The target is an organic solvent tolerance-like N-terminal domain-containing protein from Commensalibacter, or possibly one domain of it: MKLKFLNKATLFMAAAGAVMLLSSASAMAKGEIYNSTGVVVGHIDENGNIYDNKTGFKGRLQKDGSVYGQDNKLVGRVDTNGAIFDKTNVQVGQYDATNGNIYNARREVIGHLQKDGNVYTADATLIGKVDPGNVIGAIMLLKHD

The starting design is a 71-residue minibinder: MSSASSELFMDSADVVREAVRGGIASAELAAMFPPDLSDEELRARVEEARTGPLARLFKRLFFRLLRELPQ

The predicted pose of the binder on its target:
């Protein structure tokens, strides 16, 4: 009985901490997206609208992590656990907030979002910078689309 | 790393330099990149590490360092 209570209390505190961190990251999924030379290449506004500076409006990010394209159809989503899904609800990646790594569907590291917002490829090359916690912006840099 | 200190872009050489000079690099990483290298020498060595025979080791050390950096 007491051991089960201690385990549950420990899990609750860890879960509460994780939720608070993810909530903060979600609240900061906006702002400028910079390439490695400090040039703004896109941004996400306060309403979740996603812009590429070259081609204009690219889509919309919802508060639940869903991403819609220019045609207002689902493109994918990012869960609060960092799981990344395509439009068919197939997991195509994972962000791990504990180490900053971004993985593809084969669990291979494809990039890293540092806590300061710097984004690196798997080859340890700086590819750009986003606001801290902006996983969508980091994925846009890593996809190079 | 530059005169634009409020918007710090930290390429991999900048990360290595700050970690080695700040004493938070692993012994292996510090041995690869002595703290007294010039910027040019450091960037050349980082490029060699990224593309050479020790690339897997360097990448492992580099991303471990990034995980351990404070915010």
């Amino acid at each position: 009985m007491k051991l089960k209570f201690l385990n549950k209390a420990t899990l609750f505190m860890a879960a509460a901490g994780a939720v608070m961190l993810l909530s903060s990251a979600s609240a900061m999924a906006k702002g400028e997206i910079y390439n490695s030379t400090g040039v703004v290449v896109g941004h996400i506004d306060e309403n979740g609208n996603i812009y590429d500076n070259k081609t204009g409006f690219k889509g919309r990010l919802q508060k639940d992590g869903s991403v819609y394209g220019q045609d207002n159809k689902l493109v994918g989503r990012v869960d609060t656990n960092g799981a990344i899904f395509d439009k068919t609800n197939v997991q195509v990646g994972q962000y791990d907030a504990t180490n900053g790594n971004i993985y593809n569907a084969r669990r291979e590291v494809i990039g890293h979002l540092q806590k300061d917002g710097n984004v690196y490829t798997a080859d340890a090359t700086l590819i750009g910078k986003v606001d801290p916690g902006n996983v969508i912006g980091a994925i846009m840099l890593l996809k190079h689309d | 790393m530059s005169s634009a200190s409020s918007e710090l872009f930290m390429d991999s050489a900048d990360v290595v330099r700050e970690a080695v000079r700040g004493g938070i690099a692993s012994a292996e990483l510090a041995a690869m990149f002595p703290p007294d290298l010039s910027d040019e020498e450091l960037r050349a060595r980082v490029e060699e590490a990224r593309t050479g025979p020790l690339a897997r080791l360097f990448k492992r050390l580099f991303f471990r360092l990034l995980r351990e950096l404070p915010q």

The site consists of strands and loops, mainly from target residues 34 to 38, 98 to 101 and 112 to 129. Every structure and outcome here is a computational prediction, and nothing has been measured. Each round alters the baseline, the best binder so far.

Problem: What happens when we replace F to H at position 9 and S to F at position 12?

Solution: The variant is far inferior by the score and is dropped. In the baseline, the binder's loop residue F9 rests against target Y34, G38, L126 and K129, while S12, in helix 1, hydrogen bonds to the backbone of target A124. The variant cannot be placed reliably on the target. A more polar ring at 9 or a bulky one at 12 could be responsible.

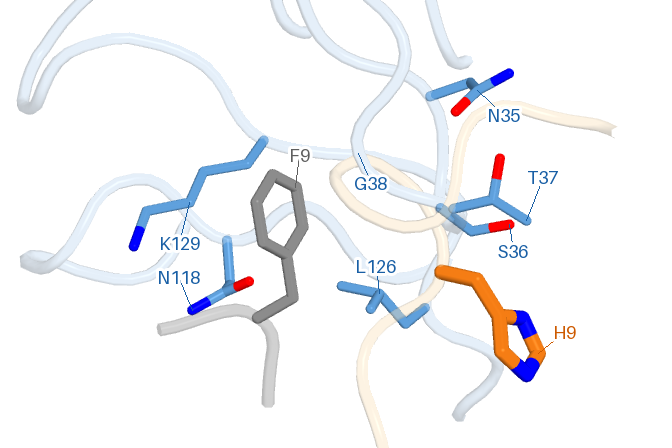
F to H at position 9 near target G38, L126 and K129, with the variant overlaid on the earlier pose (old side chain gray, new one orange, target residues blue). The close-ups each come from a single predicted structure, whose polar contacts are dashed; the text counts only contacts that most of the models share.

Problem: How does the binder fare with M to R at position 10 and R to A at position 67?

Solution: This pair is superior by the score and becomes the baseline. The binder's M10, in a loop, made backbone hydrogen bonds to target N118 and Y120. R10 keeps the second and adds a salt bridge to target D116. In helix 4, A67 touches target N99 just as arginine did, and the binder's Q71 gains a backbone hydrogen bond to target Q114. The new charge pair is a plausible cause, but the two replacements share the credit.

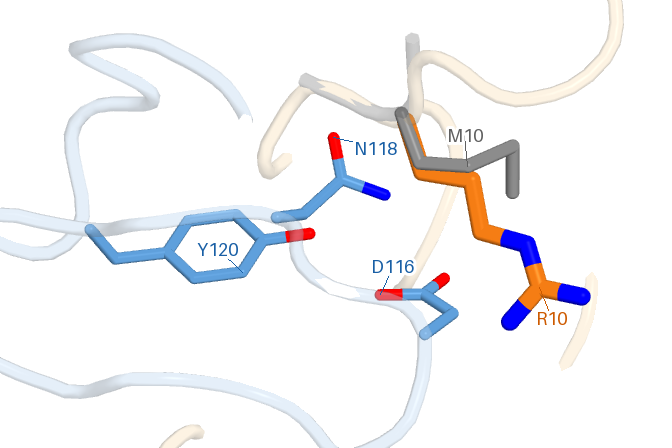
M to R at position 10, with target D116, N118 and Y120.

Problem: What does L to I at position 66 do?

Solution: By the score it is far inferior, and leucine stays. From helix 4, the binder's L66 nestles against target H112, Q114 and Y120, with a backbone hydrogen bond to Q114. With isoleucine, no dependable binding pose emerges. The two are isomers, so shape probably matters: isoleucine branches closer to the backbone and sits less comfortably in a helix.

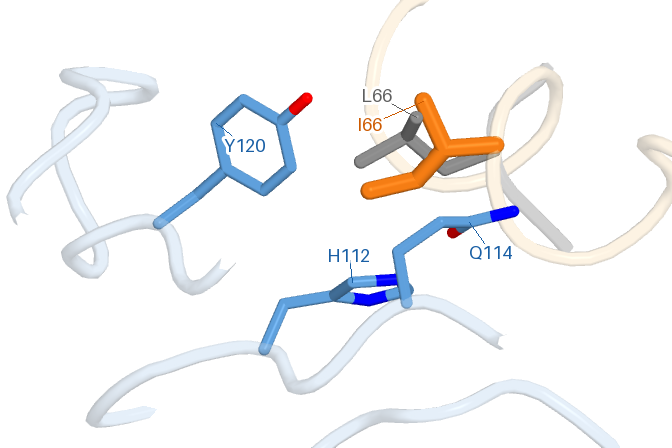
L to I at position 66, overlaid on the earlier pose, with target H112, Q114 and Y120.

Problem: What follows from F to N at position 9 together with R to Q at position 10?

Solution: The result is far inferior by the score, so neither is kept. The binder's N9 hydrogen bonds to the backbone of target N35 and touches S36 and L126, but gives up the ring's contacts with Y34, G38 and K129. Binder Q10 keeps the backbone bond to target Y120 but cannot form the salt bridge. Either loss may outweigh the new contacts.

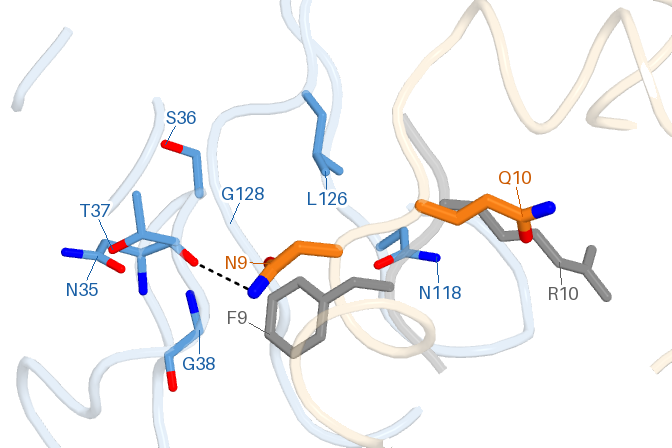
F to N at position 9 and R to Q at position 10, with target N35, S36, G38 and L126.

Problem: What is the effect of F to A at position 63?

Solution: Alanine is inferior by the score and is set aside. The binder's F63, in helix 4, covers target H112, A122 and A124, whereas A63 only grazes H112. Binder V15 gains contact with target Y120, but binder L66 and Q71 lose their backbone bonds to target Q114. A methyl group seems too small to cover this patch.

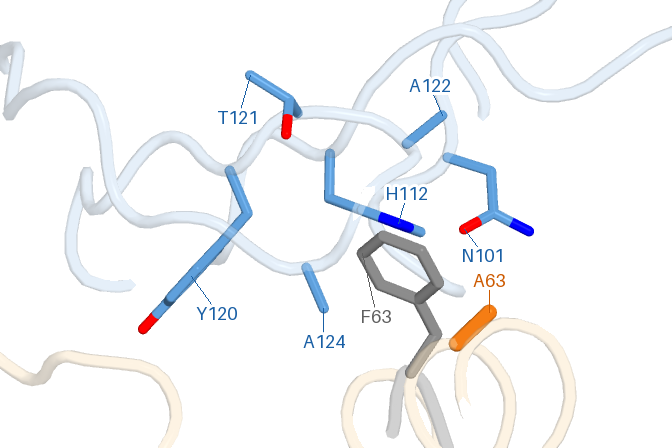
F to A at position 63, with target H112, A122 and A124.

Problem: How does R to N at position 10 compare?

Solution: It proves far inferior by the score, and arginine remains. The binder keeps its backbone bond to target Y120 but loses the salt bridge to D116, along with the bond from its own Q71 to target Q114. Charge is probably only part of the explanation, since the starting design had neutral methionine here and trailed by less. Length may count too.

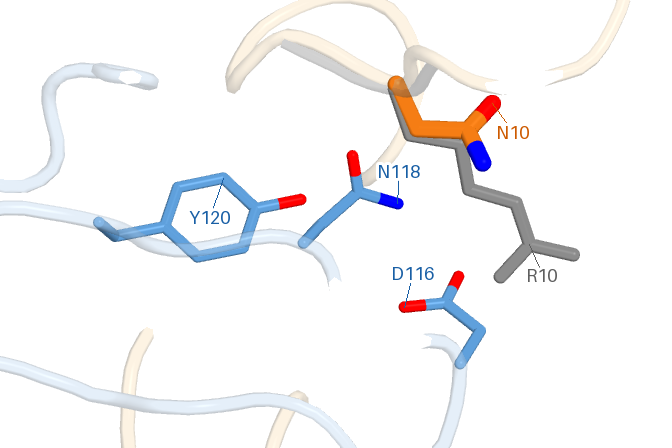
R to N at position 10, with target D116, N118 and Y120.

Problem: What about R to H at position 50?

Solution: The score rates this variant far inferior, and it goes no further. From helix 3, the binder's R50 lies against target A124 and hydrogen bonds to T125 and the backbone of D123. H50 still bonds to T125, but its other bond moves to the backbone of A124. Binder Q71 again lets go of target Q114. Arginine's reach and positive charge may better suit this loop, which carries an aspartate.

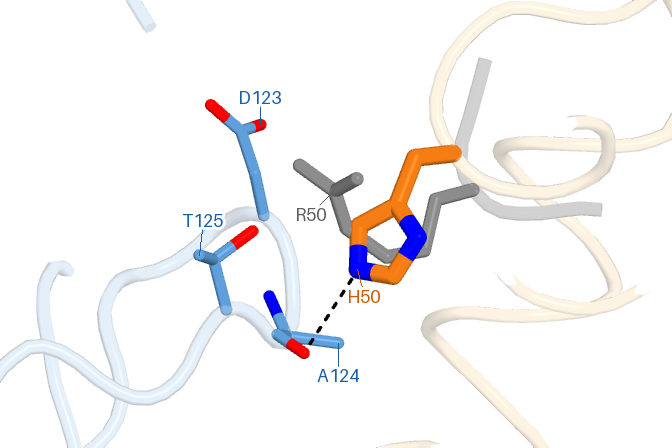
R to H at position 50, with target D123, A124 and T125.

Problem: What comes of combining F to W at position 9 with R to N at position 50?

Solution: The combination is far inferior by the score and is discarded. The prediction finds no convincing placement for the binder. Tryptophan may be too large for the space by target Y34, G38 and K129, and asparagine may be too short to reach target D123 and T125. We cannot separate the two effects.

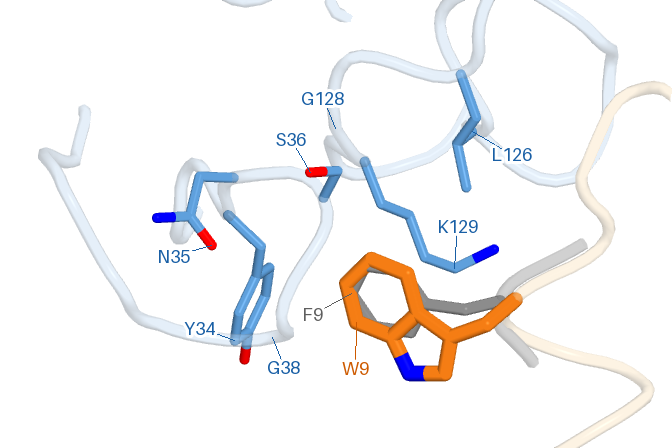
F to W at position 9, with target Y34, G38, L126 and K129.

Problem: How do F to Y at position 9 and Q to M at position 71 perform?

Solution: Together they are inferior by the score, so the baseline holds. The binder's Y9 keeps the contacts with target Y34, G38 and K129 and also touches L126. At the binder's C-terminus, M71 keeps the backbone bond to target Q114. These contacts do not explain the decline.

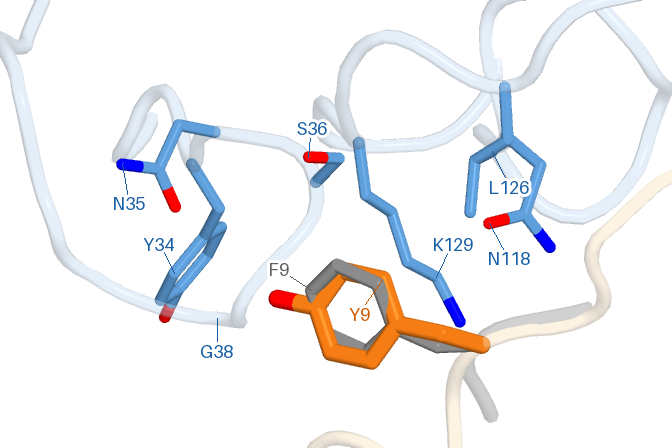
F to Y at position 9, with target Y34, G38, L126 and K129.

Problem: What happens with L to K at position 69?

Solution: Lysine is far inferior by the score and is not adopted. The binder's L69, in the tail after helix 4, makes a backbone hydrogen bond to target K115, while K69 has no lasting contact. Binder L66 and Q71 also detach from target Q114, although binder V15 and F63 gain contacts with target Y120 and V109, respectively. Repulsion between the two lysines may unsettle the tail.

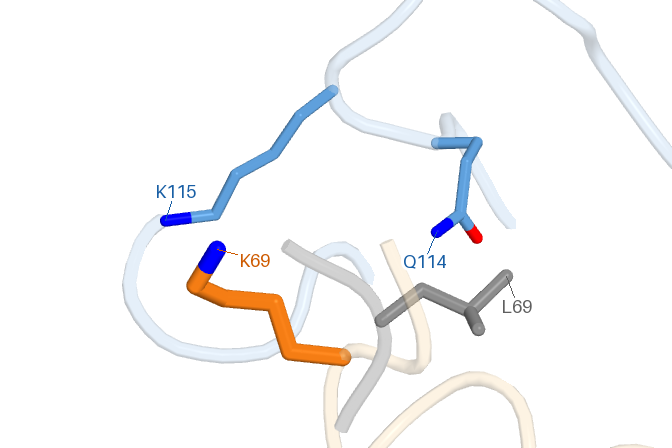
L to K at position 69, with target Q114 and K115.

Problem: What does L to F at position 8 bring?

Solution: This replacement is superior by the score and joins the baseline. The binder's L8, in the N-terminal loop, touched target K129 and made a backbone hydrogen bond to it. F8 keeps both interactions and also reaches target Y34. The broader ring probably helps by resting against both the tyrosine and the lysine's long carbon chain.

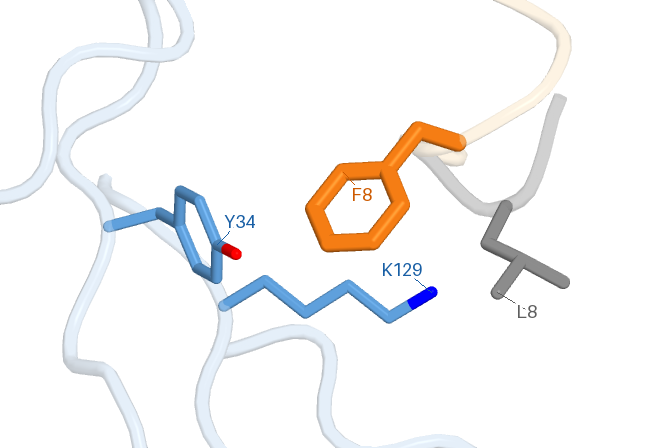
L to F at position 8, with target Y34 and K129.

Problem: How does the design respond to P to F at position 70?

Solution: It is about level by the score, and proline stays. The binder's P70 only brushes target K115. F70 spreads over target A97 to G100, Q114 and K115, and makes a backbone bond to K115. Binder V15 and F63 gain contacts too. However, binder L66 stops packing against target Q114, and binder L69 and Q71 lose their backbone bonds. The gains and losses appear to cancel.

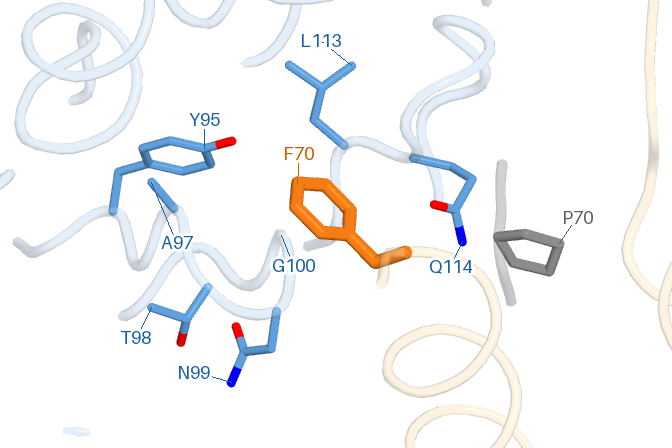
P to F at position 70, with the old binder overlaid on the new pose, near target A97, T98, N99, G100 and Q114.

Problem: What is the result of Q to N at position 71?

Solution: Asparagine is superior by the score and is carried forward. The binder's last residue trades its backbone hydrogen bond to target Q114 for a backbone-to-backbone bond with target D116. The new bond uses no side-chain atoms, so the benefit may be indirect, with the shorter residue letting the tail settle differently.

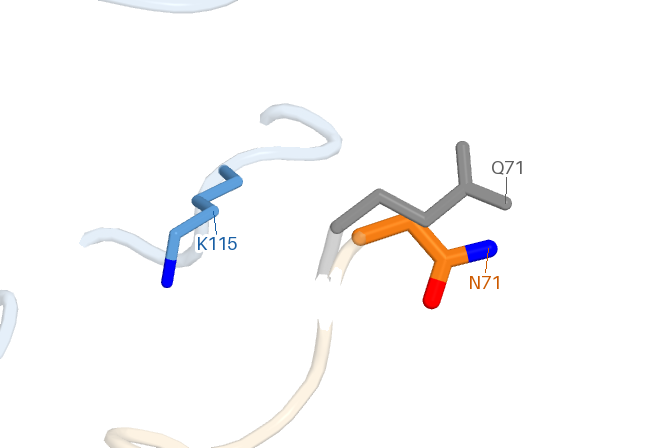
Q to N at position 71, with target K115.

Problem: Where does R to F at position 10 lead?

Solution: It leads to a design far inferior by the score, which is dropped. In this baseline, the binder's R10 pairs with target D116 and makes backbone bonds to N118 and Y120. F10 keeps only the Y120 bond, and the pose shifts. Binder L66 no longer packs against target Q114, and binder L69 loses its bond to target K115. A rigid, uncharged ring appears ill-suited to this polar spot.

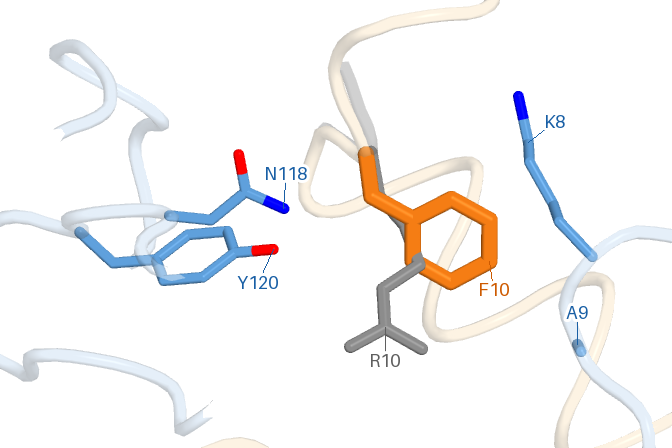
R to F at position 10, with the old binder overlaid on the new pose, near target N118 and Y120.

Problem: What changes with F to R at position 63?

Solution: By the score, arginine is far inferior, so phenylalanine remains. The binder's R63 still touches target H112 but leaves A122 and A124 for N101 and V109. Binder V15 and F58 pick up contacts, while binder F9 loses target Y34 and binder L69 loses its bond to target K115. Taken with the alanine variant, this suggests that the patch needs both bulk and nonpolar character.

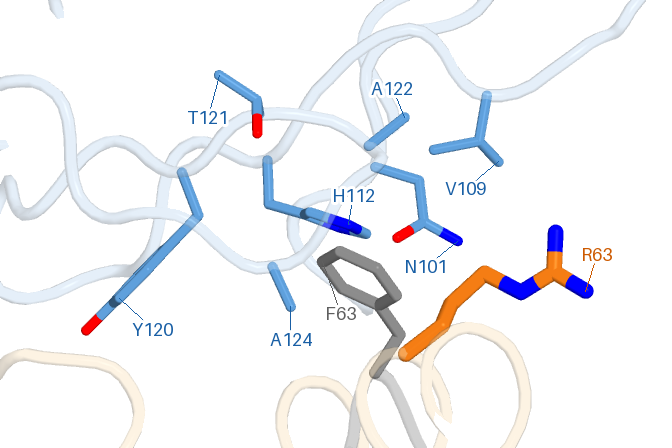
F to R at position 63, with target N101, V109, H112, A122 and A124.

Problem: What do K to R at position 59 and L to Q at position 66 do together?

Solution: The pair is far inferior by the score, and neither is retained. In helix 4, the binder's R59 still touches target D123 but lacks the salt bridge that lysine made, despite having the same charge. Binder Q66 keeps only target H112, losing Q114 and Y120. Either change could account for the drop.

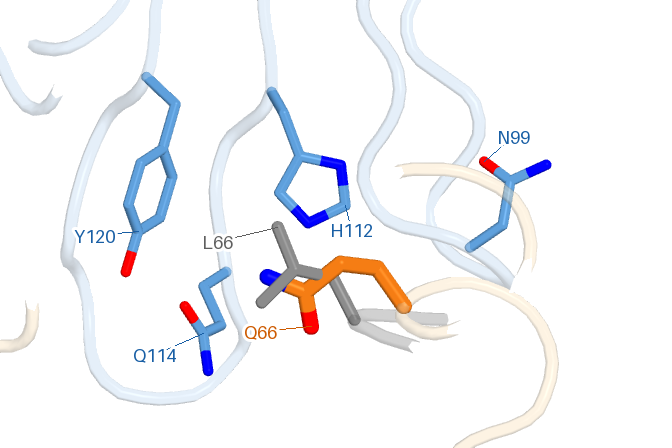
L to Q at position 66, with target N99, H112, Q114 and Y120.

The best design comes from round 13 and carries L to F at position 8, M to R at position 10, R to A at position 67 and Q to N at position 71. It is far superior to the start by the score, and its interface is predicted with confidence: MSSASSEFFRDSADVVREAVRGGIASAELAAMFPPDLSDEELRARVEEARTGPLARLFKRLFFRLLAELPN

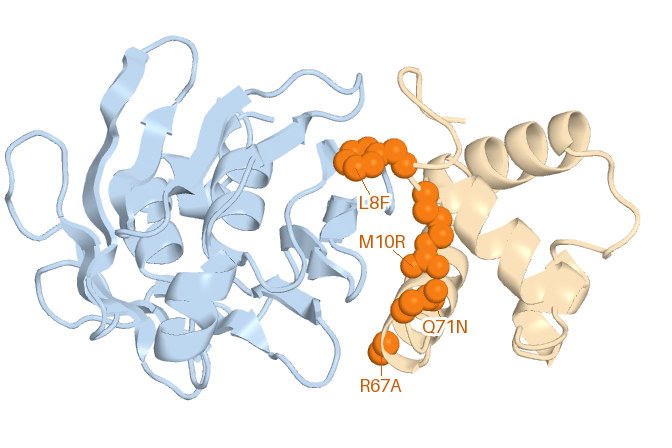
The whole final complex, with the target pale blue, the binder pale orange and the side chains that differ from the start as orange spheres.

So what does this target want? Near the binder's N-terminus, the predictions favor aromatic rings beside target Y34 and K129. Phenylalanine helps at position 8, and no variant lacking it at 9 matches its baseline, though each also carries a second replacement. At position 10 they favor a long, positive arginine facing target D116.

Along the target loop from D123 to T125, the favored design keeps S12 and R50 for hydrogen bonds and K59 for a salt bridge, though only R50 is tested alone. Its helix 4 lays nonpolar F62, F63 and L66 across the surface around target H112, Y120 and A124, while a small alanine suffices at 67. In the tail, L69 and N71 make backbone bonds to target K115 and D116.

The predictions disfavor asparagine or phenylalanine at binder position 10, histidine at 50, a tiny or charged side chain at 63, isoleucine at 66 and lysine at 69. As position 70 suggests, extra contacts may bring little when they displace existing ones.